Q: What is the target?

A: It is EthD, a bacterial ethyl tert-butyl ether degradation protein. The site is a mostly helical stretch mixing charged, polar and hydrophobic side chains.

Q: Here is the target sequence: MIKLVMCVRRRPEMSRKEFQEYWRTHHGPLFQRFASAYKARRYVQSHTIDTPLNEDVRRSRGMSQEYDGVAEIWWESEEDFVDAISSAEGQRPRSVFLDDEAKFIDFSQSAAFFTQEHVLVKENG

The binder is a nanobody, starting from: QLQLVESGGGLVQAGGSMRLSCAASRNVVGYVVGWHRQAPGKQRELVAKILKPYPIYADSVKGRFTISRDNTKNTVYLQMNSLKVEDTAVYYCAAYDLVAFKNYWGQGTQVTVSS

In silico complex, binder last:
């Protein structure tokens, strides 16, 4: 399995609450509708919470950046991802996702990269 | 506009080999490029496509066909080995622009495999 990680920041005209509500209640169901056609195996949204712990963690490490959330999408393989974005069934969902993302995500302030997971501490349930 | 021109088609005996070429009018590095085919009375079907280094093949051609590209010549190749009569079709070069979400097609080249 491979995973796309997207560290996302909201568009400047939105509050974090507005961004996270749109993401959860509009973009999330849109992704769910087309996930099978897009060959996505798993999709997770991690929404940044409003806690003073965020600043404490960053300050202790000299970090300056905070994101409004992280999206994670899994595919079986890199070939499945390429097929998903280029097949007749996947081209339209990809276009729909990108058009919708542009409404609430500031792409220039966001980051995306593929990862491979290494589970070092396991949790049951 | 991206233009795609196929060449290399023709008549070949079953068991033979043939190489198709597709010349693109400009650089296609950010495109998924490939080949589709359409036999008489059938729907157009994927043969092979590539976003380097990730080739994808239809099951019916795996092990017999190889897709490759030469970005310095803006050219996509389809090497077809162990040809069968059922490979007879018009072969179309295709390119999909991942940024503009546009598909481009060539005019097609006929491949005829005789028994």
């Amino acid at each position: 399995m491979i995973k796309l990680v997207m560290c996302v920041r909201r568009r400047p005209e939105m509050s974090r609450k507005e961004f996270q509500e749109y993401w959860r209640t509009h973009h999330g169901p849109l992704f769910q509708r087309f996930a099978s056609a897009y060959k996505a195996r798993r999709y997770v949204q991690s929404h940044t919470i409003d806690t003073p712990l965020n600043e404490d963690v960053r300050r202790s490490r000299g970090m300056s950046q905070e994101y409004d959330g992280v999206a994670e999408i899994w595919w079986e393989s890199e070939e499945d991802f390429v097929d998903a974005i280029s097949s007749a069934e996947g081209q339209r969902p990809r276009s729909v996702f990108l058009d919708d993302e542009a409404k609430f995500i500031d792409f220039s302030q966001s980051a995306a990269f593929f990862t491979q997971e290494h589970v070092l501490v396991k949790e049951n349930g | 506009q991206l233009q795609l021109v196929e060449s290399g088609g023709g008549l070949v005996q079953a068991g033979g080999s043939m190489r198709l070429s597709c010349a693109a009018s400009r650089n296609v590095v950010g495109y998924v490029v490939g080949w589709h085919r359409q036999a008489p009375g059938k729907q157009r079907e994927l043969v092979a496509k590539i976003l380097k280094p990730y080739p994808i093949y239809a099951d019916s051609v795996k092990g017999r066909f190889t897709i490759s590209r030469d970005n310095t010549k803006n050219t996509v190749y389809l090497q077809m080995n162990s040809l069968k009569v059922e490979d007879t079709a018009v072969y179309y070069c295709a390119a999909y622009d991942l940024v503009a979400f546009k598909n481009y097609w060539g005019q097609g080249t006929q491949v005829t495999v005789s028994s």

How should I read the results?

A: Both the structures and the effects on binding are computed, not measured. Each candidate is compared with the parent sequence, the best design so far. Substitutions are always in the binder, and numbering is sequential along each chain, not by an antibody scheme.

Q: Tyr96 rests against the target's Ser86 and Gln91, and Asn103 hydrogen-bonds to that glutamine. Do glutamine in place of Tyr96 and threonine in place of Asn103 improve complementarity at the interface?

A: No, predicted binding worsens greatly. No reliable pose emerges, perhaps because both shorter side chains give up their hold on the target's Gln91.

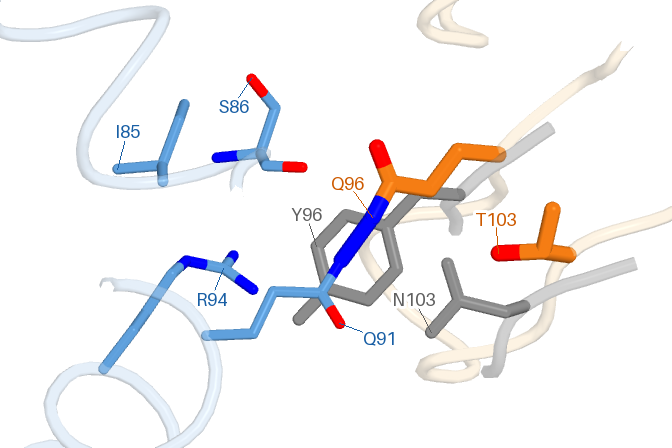
Glutamine in place of Tyr96 and threonine in place of Asn103, with old side chains gray, new ones orange, and target Ile85, Ser86, Gln91 and Arg94 blue. Here and below, any dashes link polar atoms that lie close in one sampled model; the text follows the consensus of the predictions, so the two can differ.

Q: Pro55 only grazes the target's Glu79. Tell me whether alanine in place of Pro55 affects binding.

A: It seems to: predicted binding improves, and this becomes the parent sequence. Alanine makes no lasting contact, and binder Leu98 stops packing against target Arg94, so the contacts don't explain the gain.

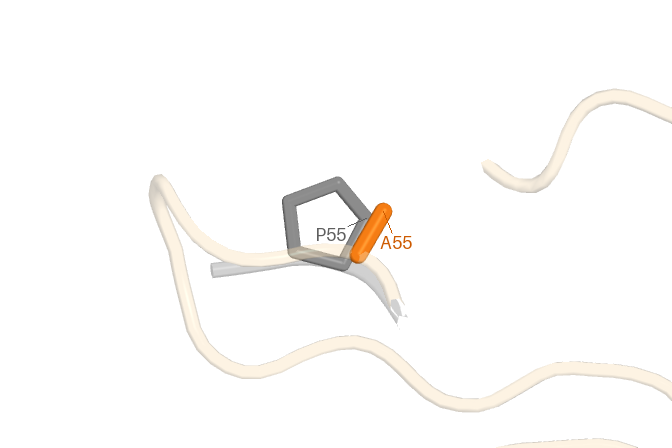
Alanine in place of Pro55, with no target residue near enough to show.

Q: Ile56 touches the target's Val82 and Asp83, and Phe101 its Arg94, Ser95 and Leu98. With histidine in place of Ile56 and glutamate in place of Phe101, would binding suffer?

A: Yes, it is predicted to suffer badly, with no dependable placement of the binder. Losing hydrophobic packing may be responsible, though neither substitution can be singled out.

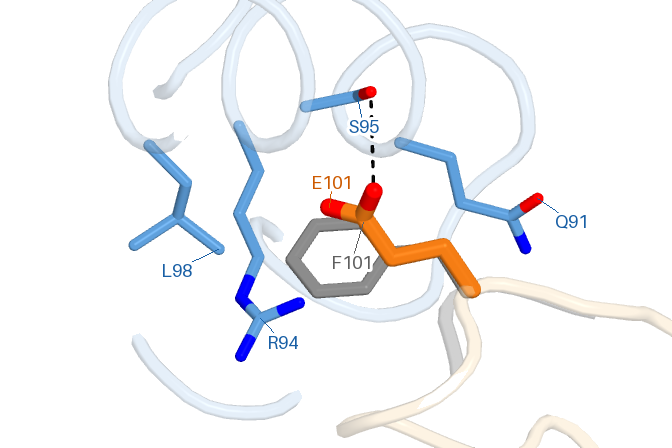
Glutamate in place of Phe101, beside target Gln91, Arg94, Ser95 and Leu98.

Q: What happens if we go with tyrosine in place of Ile56, which sits on target Val82 and Asp83, and isoleucine in place of Tyr96, which meets target Ser86 and Gln91?

A: Modelled binding gets far weaker, and the pose is uncertain. Extra bulk at position 56 or the missing ring at 96 could spoil the fit.

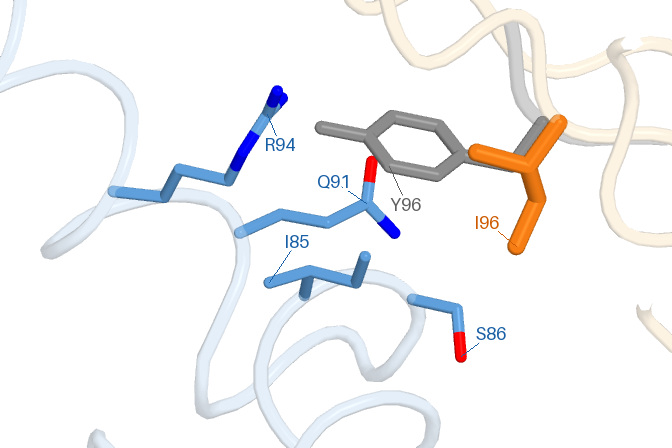
Isoleucine in place of Tyr96, near target Ser86 and Gln91.

Q: Binder Leu98 touches target Ile85 and makes a backbone hydrogen bond with target Arg94. Does tyrosine in place of Leu98 improve complementarity, together with histidine in place of Ile56, over target Val82 and Asp83?

A: No, computed binding is much worse. There is no trustworthy pose to explain it, but both substitutions put polar rings where aliphatic side chains may fit better.

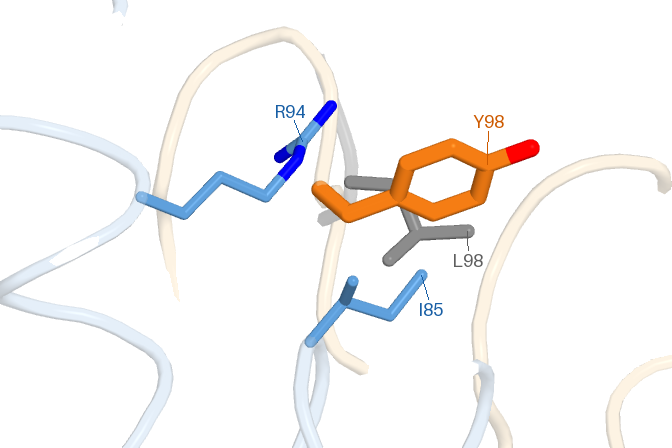
Tyrosine in place of binder Leu98, beside target Ile85 and Arg94.

Q: Leu51 contacts target Val82, and Tyr96 spans target Ser86 and Gln91. Tell me whether histidine in place of Leu51 and valine in place of Tyr96 affect binding.

A: They seem to: predicted binding weakens. Histidine keeps the Val82 contact, but valine reaches only Ser86, and binder Ile56 slips off Val82. Valine may be too short to span this patch, although histidine could contribute too.

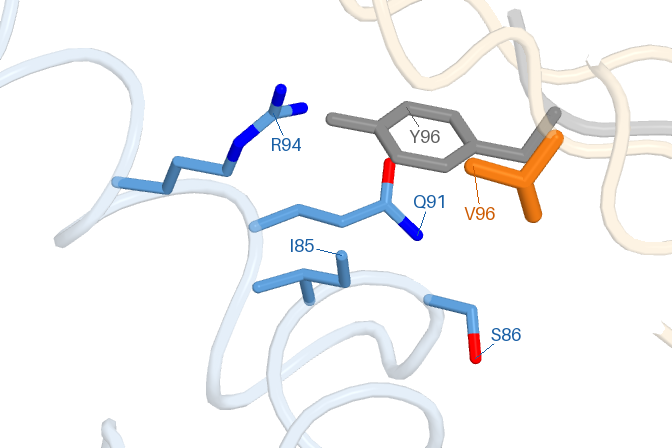
Valine in place of Tyr96, near target Ser86 and Gln91.

Q: Phe101 lies across target Arg94, Ser95 and Leu98. With leucine in place of Phe101, would binding suffer?

A: No, it is expected to hold about steady, and the parent sequence stays. Leucine loses target Arg94 but keeps the others, suggesting that a smaller hydrophobic side chain suffices.

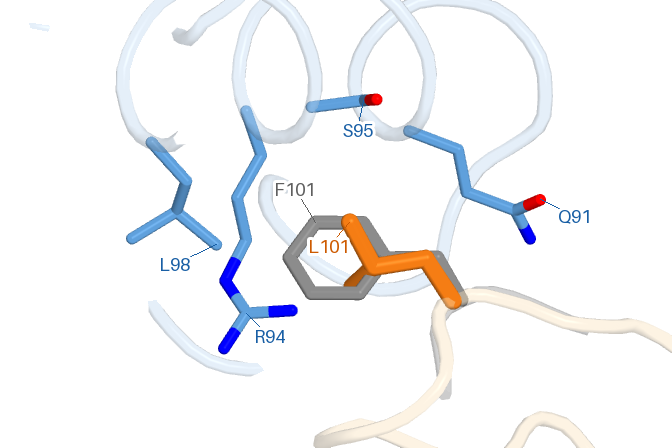
Leucine in place of Phe101, beside target Arg94, Ser95 and Leu98.

Q: Lys49 lies against target Asp83, forming a salt bridge, and hydrogen-bonds to target Ser86, while Ala55 has no regular partner. What happens with asparagine in place of Lys49 and histidine in place of Ala55?

A: Predicted binding gets much weaker. Asparagine merely brushes Ser86, and histidine finds no stable contact. The likely cause is that a short, neutral side chain cannot reproduce lysine's bonds, though that substitution isn't isolated.

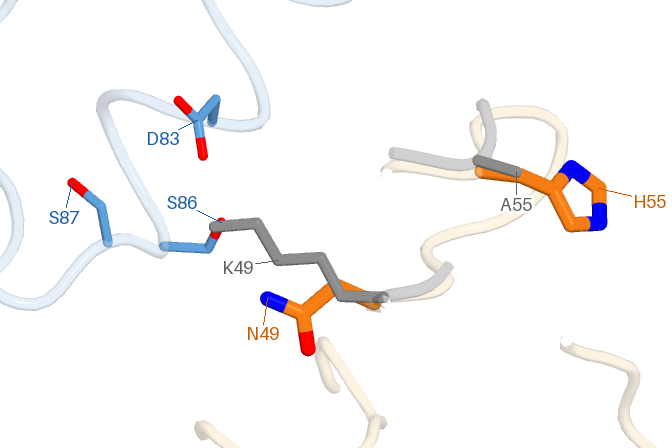
Asparagine in place of Lys49 and histidine in place of Ala55, with target Asp83, Ser86 and Ser87.

Q: Val32 touches the target's Ser86, and Phe101 its Arg94, Ser95 and Leu98. Do alanine in place of Val32 and leucine in place of Phe101 improve complementarity?

A: No, modelled binding worsens sharply. Alanine hardly reaches Ser86, and leucine retains only Ser95. Binder Lys49 engages Ser86 more closely, while binder Tyr54 loses target Glu79. Since leucine alone is tolerated, shrinking Val32 probably does the damage, by itself or in combination.

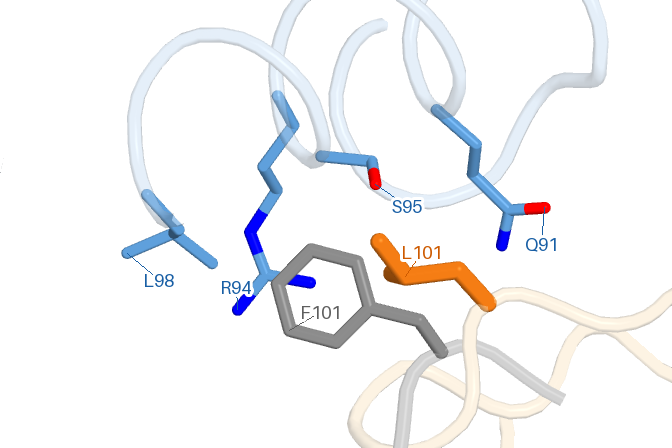
Leucine in place of Phe101, with target Gln91, Arg94, Ser95 and Leu98.

Q: Tyr96 and Asn103 both engage the target's Gln91, and the tyrosine also its Ser86. Tell me whether serine in place of Tyr96 and threonine in place of Asn103 affect binding.

A: They seem to: computed binding weakens greatly, and no convincing pose remains. Small polar side chains may leave this patch unfilled.

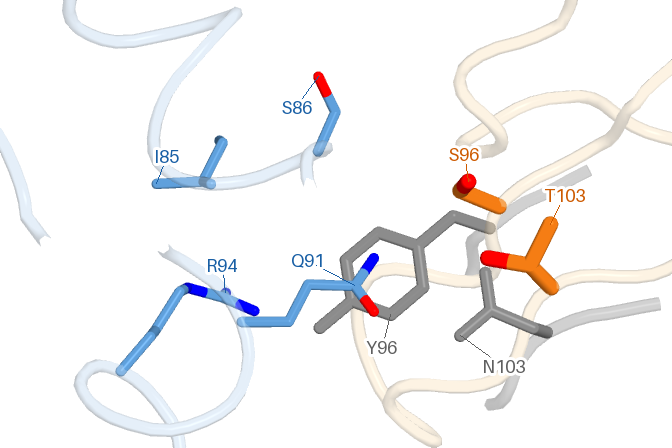
Serine in place of Tyr96 and threonine in place of Asn103, near target Ser86 and Gln91.

Q: Lys49 bonds to target Asp83 and Ser86, and binder Leu98 meets target Ile85 and Arg94. With leucine in place of Lys49 and aspartate in place of Leu98, would binding suffer?

A: Yes, severely, according to the prediction, which cannot place the binder reliably. Leucine cannot form a salt bridge, and aspartate is a poor partner for hydrophobic Ile85, so either could be responsible.

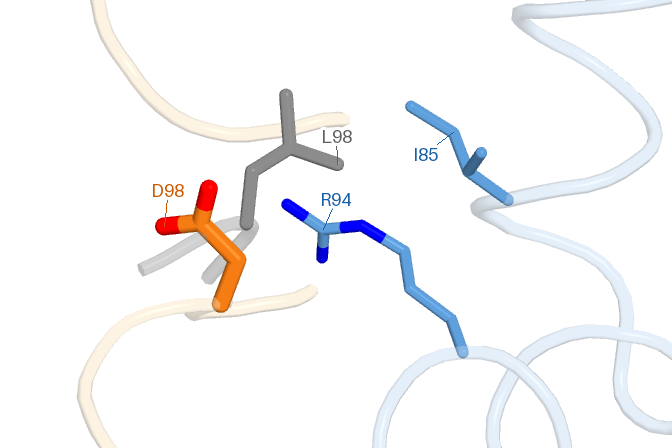
Aspartate in place of binder Leu98, overlaid on the parent's pose beside target Ile85 and Arg94.

Q: What happens with lysine in place of Ile56, which touches target Val82 and Asp83, and tyrosine in place of binder Leu98, which engages target Ile85 and Arg94?

A: Predicted binding gets far weaker. Tyrosine packs against both its partners and keeps the backbone hydrogen bond. Lysine gains a salt bridge to Asp83, but loses Val82 and approaches target Lys39. Repulsion and lost packing may outweigh the new bridge, though tyrosine may share the blame.

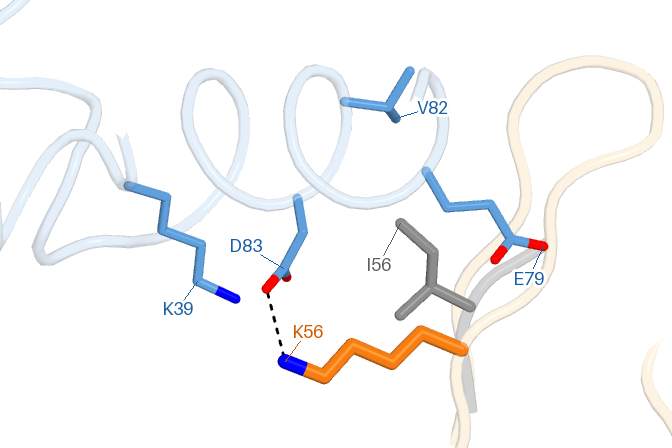
Lysine in place of Ile56, with target Lys39, Glu79, Val82 and Asp83.

Q: Pro53 has no consistent contact, and Ile56 covers target Val82 and Asp83. Do threonine in place of Pro53 and valine in place of Ile56 improve complementarity?

A: Yes, predicted binding improves, and both join Ala55 in the parent sequence. Valine keeps those contacts and adds target Glu79, and binder Leu98 regains its packing against target Arg94. Binder Tyr54, however, loses the target's Glu79 and Val82 and the hydrogen bond to its Glu78. The loop may settle differently with a smaller side chain and without proline, but the credit cannot be divided.

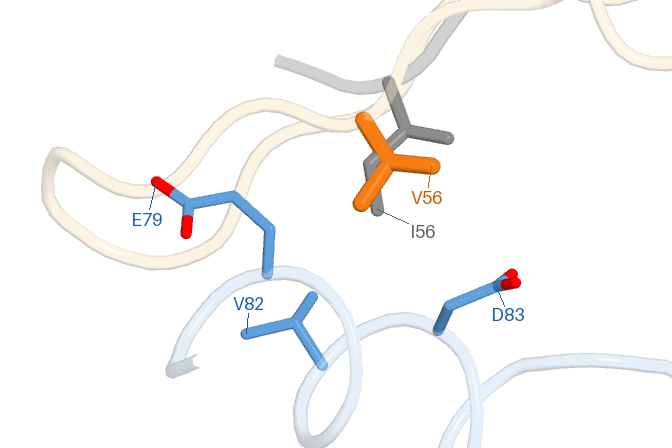
Valine in place of Ile56, beside target Glu79, Val82 and Asp83.

Q: In this parent sequence, Phe101 still touches target Arg94, Ser95 and Leu98. Tell me whether leucine in place of Phe101 affects binding here.

A: It doesn't appear to: computed binding is about the same, so phenylalanine stays. Leucine again gives up only Arg94, suggesting that this contact adds little.

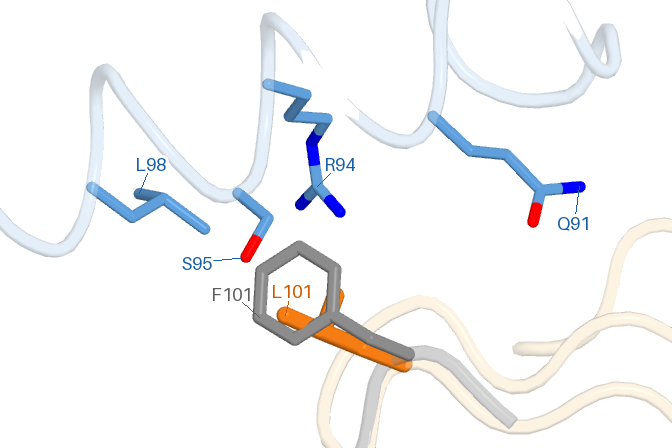
Leucine in place of Phe101, near target Arg94, Ser95 and Leu98.

Q: With only serine in place of Tyr96, whose ring lies against target Ser86 and Gln91, would binding suffer?

A: Yes, modelled binding suffers heavily, leaving no credible pose. This candidate isolates position 96, and suggests that a hydroxyl cannot stand in for tyrosine's broad packing surface.

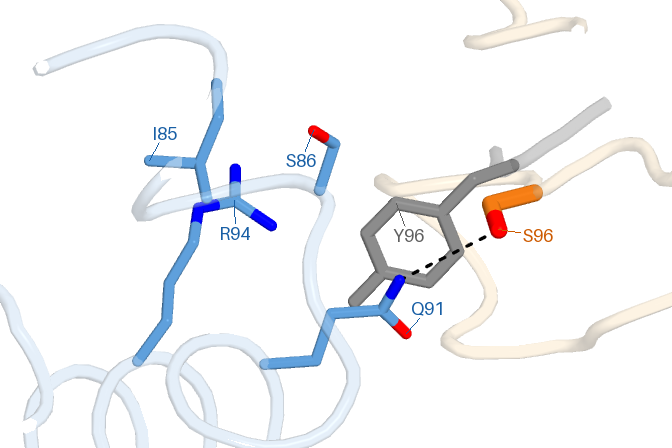
Serine in place of Tyr96, with target Ile85, Ser86, Gln91 and Arg94.

Q: Leu51 touches target Val82, and Tyr54 now only target Glu78. What happens with alanine in place of Leu51 and glutamate in place of Tyr54?

A: Predicted binding gets much weaker, and the pose is unresolved. Alanine may leave a gap, and the target's Glu78 and Glu79 may repel the added negative charge.

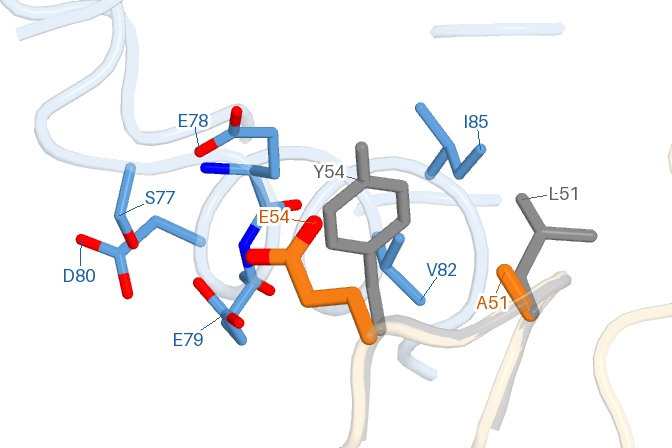
Alanine in place of Leu51 and glutamate in place of Tyr54, overlaid on the parent's pose near target Glu78, Glu79 and Val82.

Q: Lys52 has no persistent contact, and Tyr54 leans on target Glu78. Do arginine in place of Lys52 and valine in place of Tyr54 improve complementarity?

A: Yes, computed binding improves, and both enter the parent sequence. Arginine also lacks a steady partner, while valine packs against target Glu78, Glu79 and Val82. A compact side chain may sit more snugly on the helix, though an effect of arginine cannot be excluded.

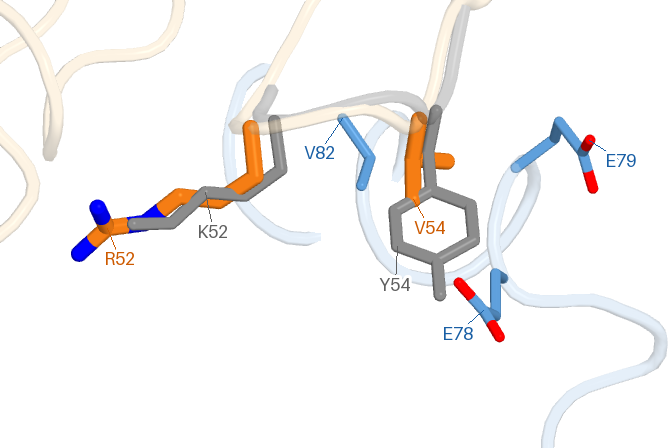
Valine in place of Tyr54 and arginine in place of Lys52, with target Glu78, Glu79 and Val82.

Q: Which design is best overall?

A: That candidate, carrying Arg52, Thr53, Val54, Ala55 and Val56, all in the CDR2 loop. It is predicted to bind far better than the start, with a confidently modelled interface. Its sequence is: QLQLVESGGGLVQAGGSMRLSCAASRNVVGYVVGWHRQAPGKQRELVAKILRTVAVYADSVKGRFTISRDNTKNTVYLQMNSLKVEDTAVYYCAAYDLVAFKNYWGQGTQVTVSS

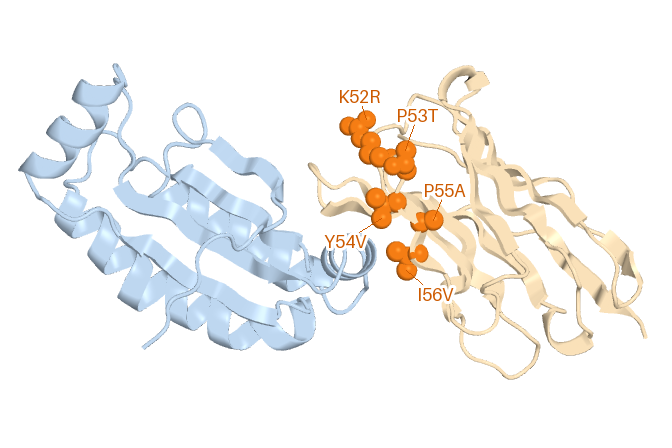
The whole final complex, with the target pale blue, the binder pale orange and side chains that differ from the start as orange spheres.

Q: What does this target want from a binder?

A: The predictions favor compact hydrophobic side chains at binder positions 54 and 56, with Leu51 alongside, around target Val82. They favor a long, positive Lys49 for target Asp83 and Ser86, and aromatic Tyr96 across target Ser86 and Gln91, supported by Val32 and hydrogen-bonding Asn103. Binder Leu98 suits target Ile85 and Arg94, while position 101 accepts phenylalanine or leucine.

They argue most directly against shrinking Tyr96. On the weaker evidence of paired substitutions, they also disfavor removing the charge at binder position 49, trimming 32 or 51 to alanine, and putting charges or polar rings where 56 and 98 pack, or glutamate at 54 or 101.